The target was the REDY-like protein HapK from Phyllobacteriaceae, or possibly one domain of it, with the sequence: MSPTRTEATMRRMLVFFSLKPETDPKAYEEWARTVDIPEVNAFDSVASFTVHRCASTVGDKPSPHDYVEILDVSDPQAFDEDLVSDTMKALARDFAQYAEPPAFVWTEPL

The starting binder was a 114-residue nanobody, numbered sequentially rather than by an antibody scheme: QVQLVETGGGLVQPGGSLRLSCTASGFTFSSNVMTWYRQAPGKQRELVAVISSSGGTTNYTDSVRGRFTISRDNTKNMVYLQMNSLKPEDTAVYYCNVLLDNSWGQGTQVTVSS

Folding the sequences together gives this model.
Amino acid sequence: MSPTRTEATMRRMLVFFSLKPETDPKAYEEWARTVDIPEVNAFDSVASFTVHRCASTVGDKPSPHDYVEILDVSDPQAFDEDLVSDTMKALARDFAQYAEPPAFVWTEPL
Amino acid sequence: QVQLVETGGGLVQPGGSLRLSCTASGFTFSSNVMTWYRQAPGKQRELVAVISSSGGTTNYTDSVRGRFTISRDNTKNMVYLQMNSLKPEDTAVYYCNVLLDNSWGQGTQVTVSS
Repeated sequence: MSPTRTEATMRRMLVFFSLKPETDPKAYEEWARTVDIPEVNAFDSVASFTVHRCASTVGDKPSPHDYVEILDVSDPQAFDEDLVSDTMKALARDFAQYAEPPAFVWTEPL
Repeated sequence: QVQLVETGGGLVQPGGSLRLSCTASGFTFSSNVMTWYRQAPGKQRELVAVISSSGGTTNYTDSVRGRFTISRDNTKNMVYLQMNSLKPEDTAVYYCNVLLDNSWGQGTQVTVSS
């Protein structure tokens, strides 16, 4: 039995963002847990999607962002099509009600 | 750096049509999802249309669905917005962009007025 190798095509995106001043963090986090994380992870093109609250920096300085998302894409071409989907449109619309525009950063392993 | 130049805006009567064009450079155009946004006076910029890197999949905000068509030509690094059945509420500056990018060009003004 030969395992499918997904790591050779994997791309990781980091998404940095902060909530709008009027956003209740508990409301955003509940939506993220119950809607955003499950629905993004349901795309076949997505190997993993996690959302992390930035707790503190070393030295207890303010973090430049409130949250980071870590998105691992196993099929970048399929992911481009998923980005255009009704599901992703609805997620982006709802996200924009909670948060300021994020910074989206593709990464490459060294 | 990404450079995007929007053209084709103008003044048109309700019910009329316009075709916007966007010329792109400074990045691998054929590998990127492209968008049109618009911003009316006093309002926030809103997504209008999006097209996948291959051109095979499109999506629209509900208020323009059935009236606007996004398309692309990857050999010319161009993205287009065909706007039909224009309404006064379509009046805005229209911008093209790479999906998820926060840098914006000058845009092209569309004014729908009798």

The site combined a helical region of the target, bearing the acidic Asp80, Glu81 and Asp86, the hydrophobic Leu83 and Val84, and Lys89, with the strand residues Met13 and Phe104. The binder's CDR2 lay against the helical region, while CDR3 reached Leu83, the strands and the loop at Pro102. All structures and outcomes reported here were predicted by modelling and, although plausible, were not verified experimentally. Each trial was compared with the parent sequence, meaning the best design up to that point.

In the first trial, S54H with T57V was predicted to match the parent sequence as a binder. The binder's Ser54 and Thr57, in CDR2, had both hydrogen-bonded to the target's Glu81. His54 made no lasting contact, whereas Val57 rested against Glu81 and Val84. Elsewhere, the binder's Ser52 lost its bond to Glu81 and Asp62 its salt bridge to Lys89, which Leu47 now touched. The hydrogen bonds to Glu81 therefore seemed replaceable, but the substitutions were not retained.

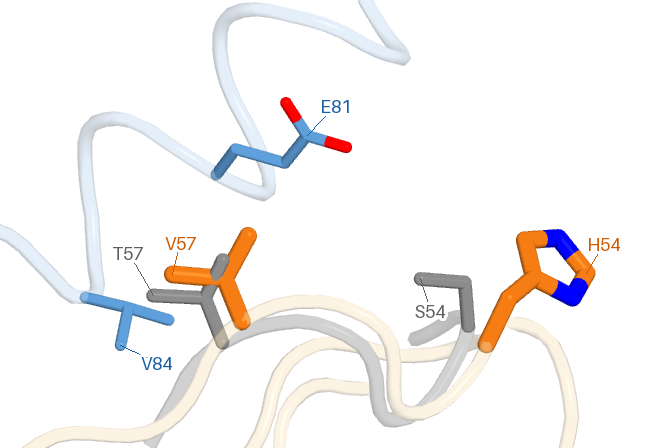
S54H and T57V near the target's Glu81 and Val84, with old side chains gray, new ones orange and target residues blue. These views use one predicted model apiece and draw its polar contacts as dashes; the description keeps to bonds found in a majority of the models.

The S53A and S54V variant performed worse against the target in the model. Both CDR2 hydroxyls had bonded to target carboxylates, Ser53 to Asp80 and Ser54 to Glu81, and their nonpolar replacements only grazed the surface. The binder's Asn59 also stopped leaning on Val84. Since Ser54 had already been replaced without evident cost, the bond to Asp80 was the likelier loss.

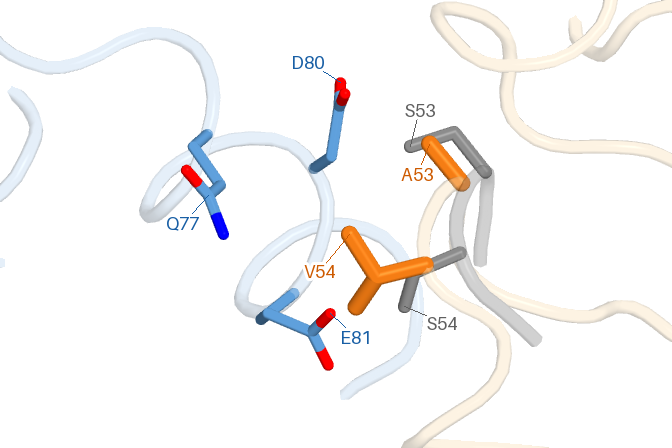
S53A and S54V with the target's Gln77, Asp80 and Glu81.

V33T with S53L weakened predicted binding. The binder's Val33, in CDR1, had lain against the target's Asp80, the hydrogen-bonding partner of Ser53. The variant could not be placed reliably, so its contacts were unknown, but a leucine side chain could not have supplied the serine's bond.

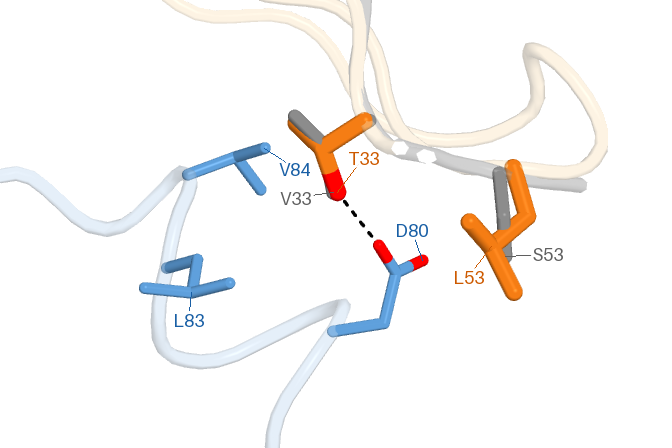
V33T and S53L with the target's Asp80, Leu83 and Val84.

With G56N and N59L in CDR2, the modelled interaction was strongly disfavoured, and no dependable complex emerged. The binder's Gly56 had made no persistent contact, but Asn59 had rested on the target's Val84 and hydrogen-bonded to both its backbone and Asp86. Leucine, similar in size but lacking the amide, could form neither bond, although the loop may also have needed its glycine.

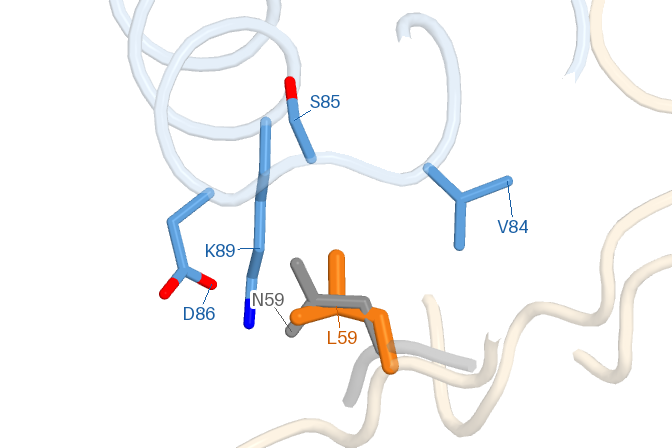
N59L with the target's Val84, Ser85, Asp86 and Lys89.

As for S53L with N59Y, the binder was expected to bind much worse. Its position was again uncertain. The pair removed the side chains that had bonded to the target's Asp80, Val84 and Asp86, and a long, rigid tyrosine probably could not reproduce the geometry of the short amide.

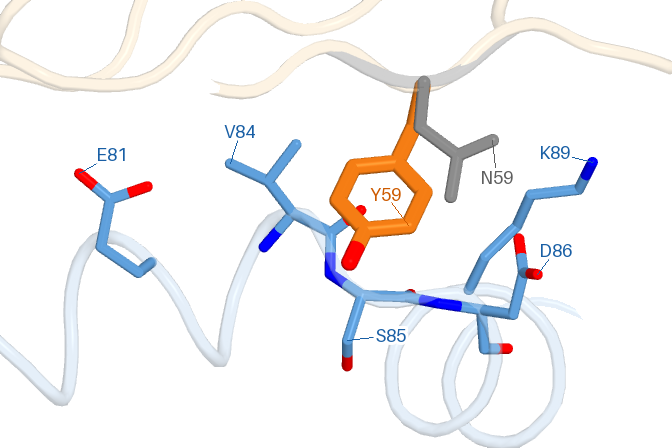
N59Y laid onto the parent pose, near the target's Val84, Asp86 and Lys89.

Introducing V33L and L100I greatly decreased predicted affinity and left the binding mode unresolved. The binder's Val33 had touched Asp80, and Leu100, in CDR3, had covered the target's Met13 and Phe104. Both substitutions preserved hydrophobicity, suggesting a problem of shape, whether from the added length at 33 or the branching near the backbone at 100.

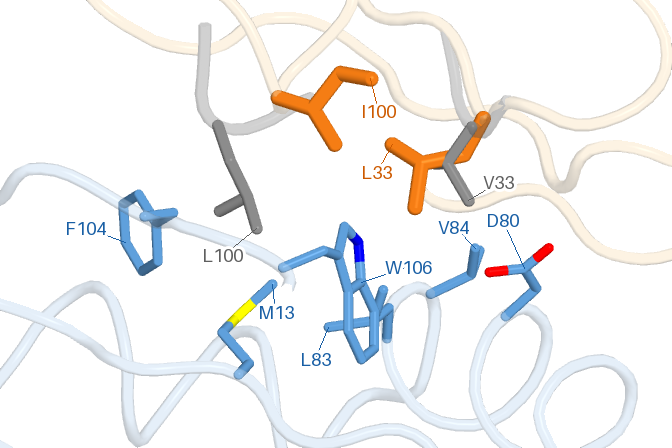
V33L and L100I laid onto the parent pose, near the target's Met13, Asp80 and Phe104.

Given V33K and S52H, the parent sequence was predicted to remain by far the better binder. The variant had no convincing placement. Lysine might have complemented the target's acidic Asp80 and Glu81, but both new residues were bulkier than the valine and serine that had contacted them, and crowding may have outweighed any attraction.

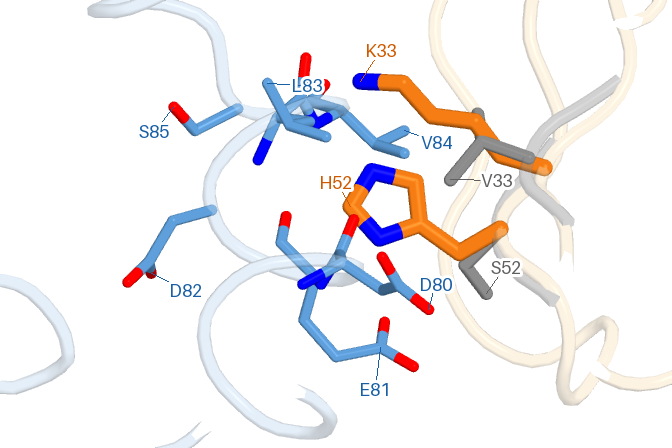
V33K and S52H laid onto the parent pose, near the target's Asp80, Glu81 and Val84.

The S53R variant performed far worse in the prediction, and its orientation could not be established. This single substitution showed the sensitivity of the binder's position 53. Although arginine can pair with aspartate, the target's Asp80 apparently required a short hydrogen-bond donor here, consistent with the alanine and leucine variants.

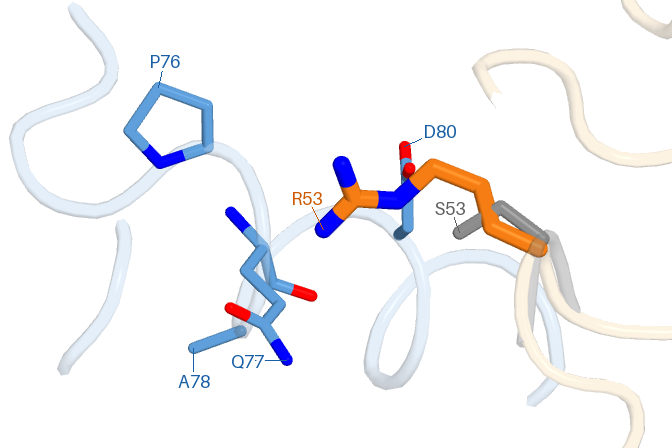
S53R laid onto the parent pose, near the target's Pro76, Gln77, Ala78 and Asp80.

S31K left predicted binding essentially unchanged and was not kept. Serine and lysine at this CDR1 position both merely brushed the target's Asp80, so the added charge was probably too peripheral to matter.

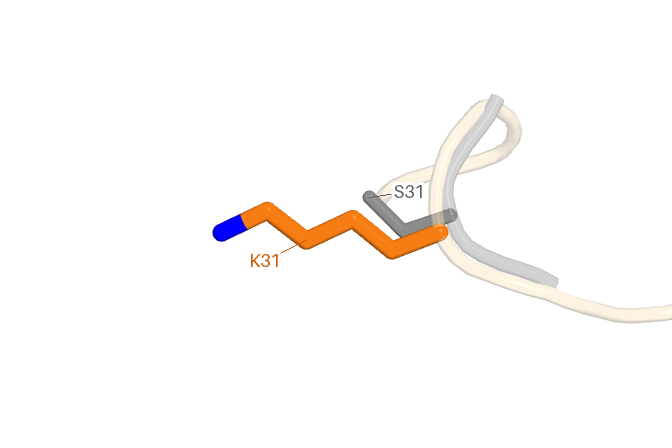
S31K, with no target residue near enough to be drawn.

Under S52K with N102V, interaction with the target was predicted to be heavily disfavoured. No trustworthy complex was obtained. The binder's Ser52 had bonded to Glu81, and Asn102, in CDR3, to the backbone of the target's Pro102. Lysine may have been too long for the first position, and valine had no polar group for the second.

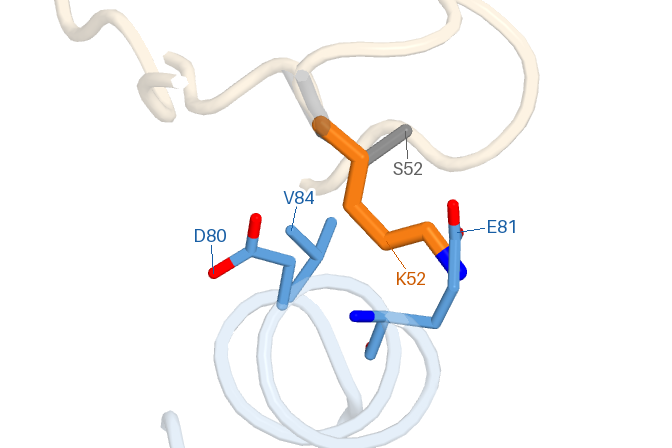
S52K laid onto the parent pose, near the target's Asp80, Glu81 and Val84.

With L99K, the binder ended up binding much worse in the model, without a well-defined position. Its Leu99, in CDR3, had lain against the target's Leu83, and bringing a charge into this hydrophobic contact was probably costly.

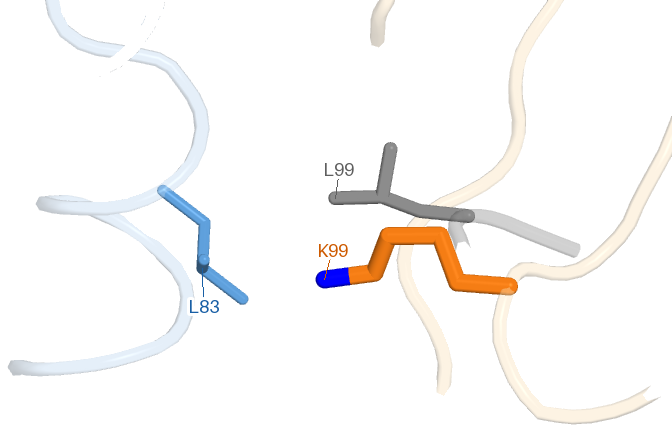
L99K laid onto the parent pose, beside the target's Leu83.

Introducing S52T and L99V greatly increased predicted affinity, and this variant became the parent sequence. The binder's Thr52 exchanged the hydrogen bond to Glu81 for close contact with Asp80, Glu81 and Val84, while Val99 still met Leu83. The binder's Val33 and Leu100 now also reached Leu83, and Leu47 reached Lys89, although Asn59 no longer leaned on Val84. The shorter valine may have let its neighbours close around Leu83, but the two contributions could not be separated.

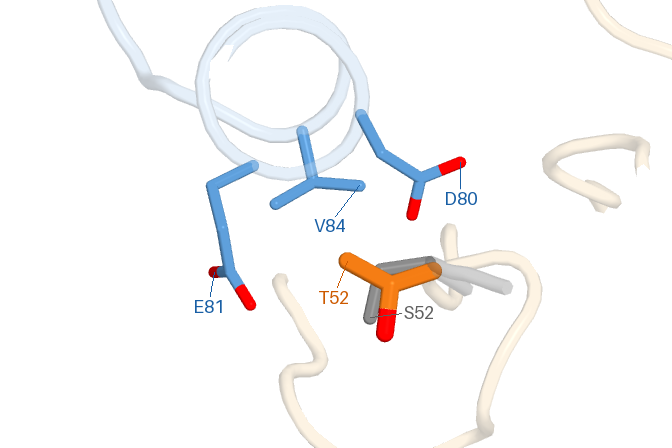
S52T with the target's Asp80, Glu81 and Val84.

With I51V and V99L, the new parent sequence was expected to remain much the better binder. Position 51, in CDR2, only skimmed the target's Val84 with either residue. The restored Leu99 still touched Leu83, but the binder's Val33 lost that contact. This supported a preference for a compact residue at 99, without excluding an effect of I51V on the loop.

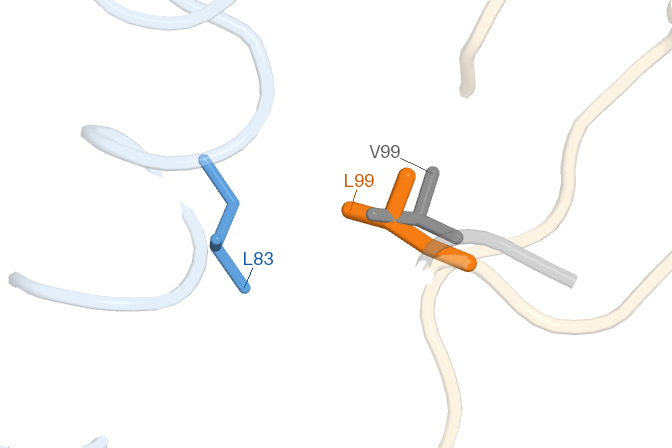
V99L beside the target's Leu83.

The T57S variant performed on par with the parent sequence in the model and was not adopted. The binder's Ser57 kept the hydrogen bond to Glu81 but, lacking the methyl group, lost contact with Val84, which apparently contributed little from this position.

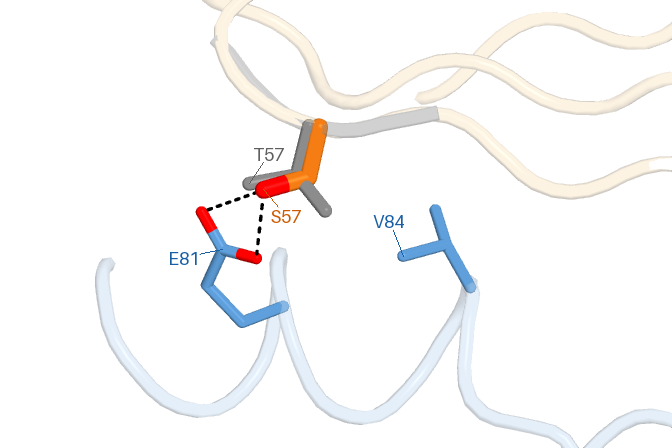
T57S with the target's Glu81 and Val84.

L100I with N102P sharply weakened predicted binding, leaving no credible arrangement of the complex. The binder's Leu100 had spanned Met13, Leu83 and Phe104, whereas Asn102 by then only brushed the target's Pro101. Isoleucine may have fitted this patch poorly, as suspected earlier, or proline may have distorted CDR3.

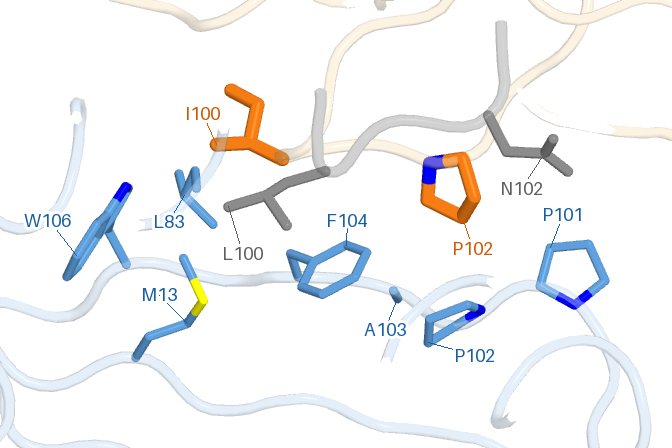
L100I and N102P near the target's Met13, Leu83, Pro101 and Phe104.

With T52S and V99F, the computed interaction was markedly disfavoured. The binder's Ser52 retained only glancing contact with Asp80 and Val84. Phe99 extended beyond Leu83 to the target's Met88 and Ala92, but this wider reach did not rescue the variant. The loss of the threonine methyl, the bulk of the ring, or both may have spoiled the fit.

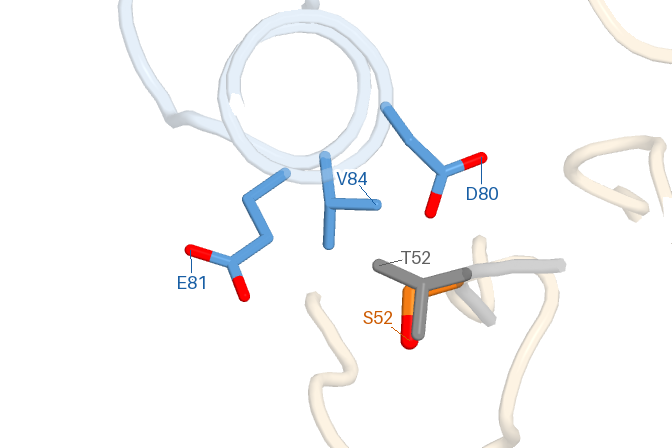
T52S with the target's Asp80, Glu81 and Val84.

As for T52N with T57K, the binder was predicted to bind better, and both were carried into the parent sequence. Its Asn52 gave up the threonine's broad contact to rest on Asp80 and hydrogen-bond to it. Lys57 lay along Glu81, losing the earlier hydrogen bond and the contact with Val84, on which Asn59 settled again. The new bond to Asp80 and a positive charge near the acidic helix were both plausible causes, although no salt bridge appeared.

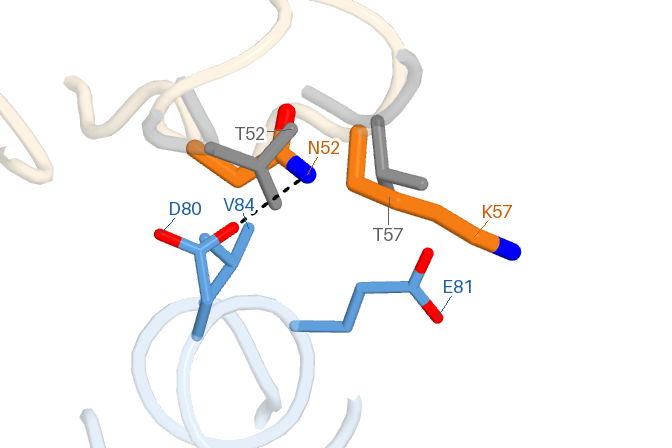
T52N and T57K with the target's Asp80, Glu81 and Val84.

Introducing L100F increased predicted affinity, and the substitution was retained. The binder's Phe100 preserved the contacts with Met13, Leu83 and Phe104 and added one with the target's Phe79. The aromatic ring probably filled this hydrophobic patch between helix and strands more completely than leucine had.

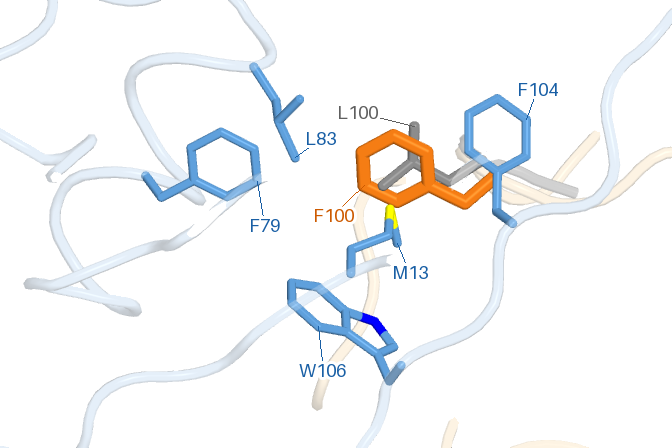
L100F with the target's Met13, Phe79, Leu83, Phe104 and Trp106.

The best design overall carried S52N, T57K, L99V and L100F, had a confidently modelled interface and was predicted to bind far better than the starting nanobody. Its sequence was: QVQLVETGGGLVQPGGSLRLSCTASGFTFSSNVMTWYRQAPGKQRELVAVINSSGGKTNYTDSVRGRFTISRDNTKNMVYLQMNSLKPEDTAVYYCNVVFDNSWGQGTQVTVSS

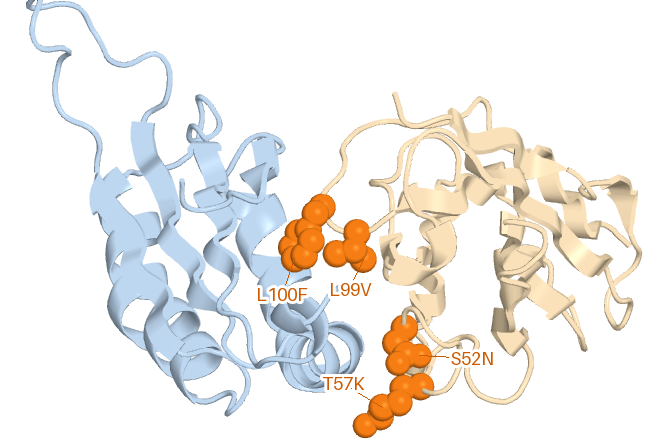
The final complex, with the target pale blue, the binder pale orange and side chains differing from the start as orange spheres.

Taken together, the predictions favoured short polar side chains in the binder's CDR2: Asn52 and Ser53 bonding to the target's Asp80, and Asn59 to Asp86 and the Val84 backbone. Around Leu83 they favoured compact valines at binder positions 33 and 99, with a larger aromatic residue at 100 covering Met13, Phe79, Leu83 and Phe104. Positions 31, 54 and 57 appeared more permissive, and hydrogen bonds to Glu81 seemed dispensable. The clearest substitutions to avoid were arginine at 53 and lysine at 99. Evidence from paired substitutions also argued against bulk at 33, 52 and 99, isoleucine at 100, and loss of the polar groups at 53 and 59. Despite the acidity of the site, positive charge was accommodated only at 31 and 57, and the model appeared to favour close fit and short hydrogen-bond donors over charge alone.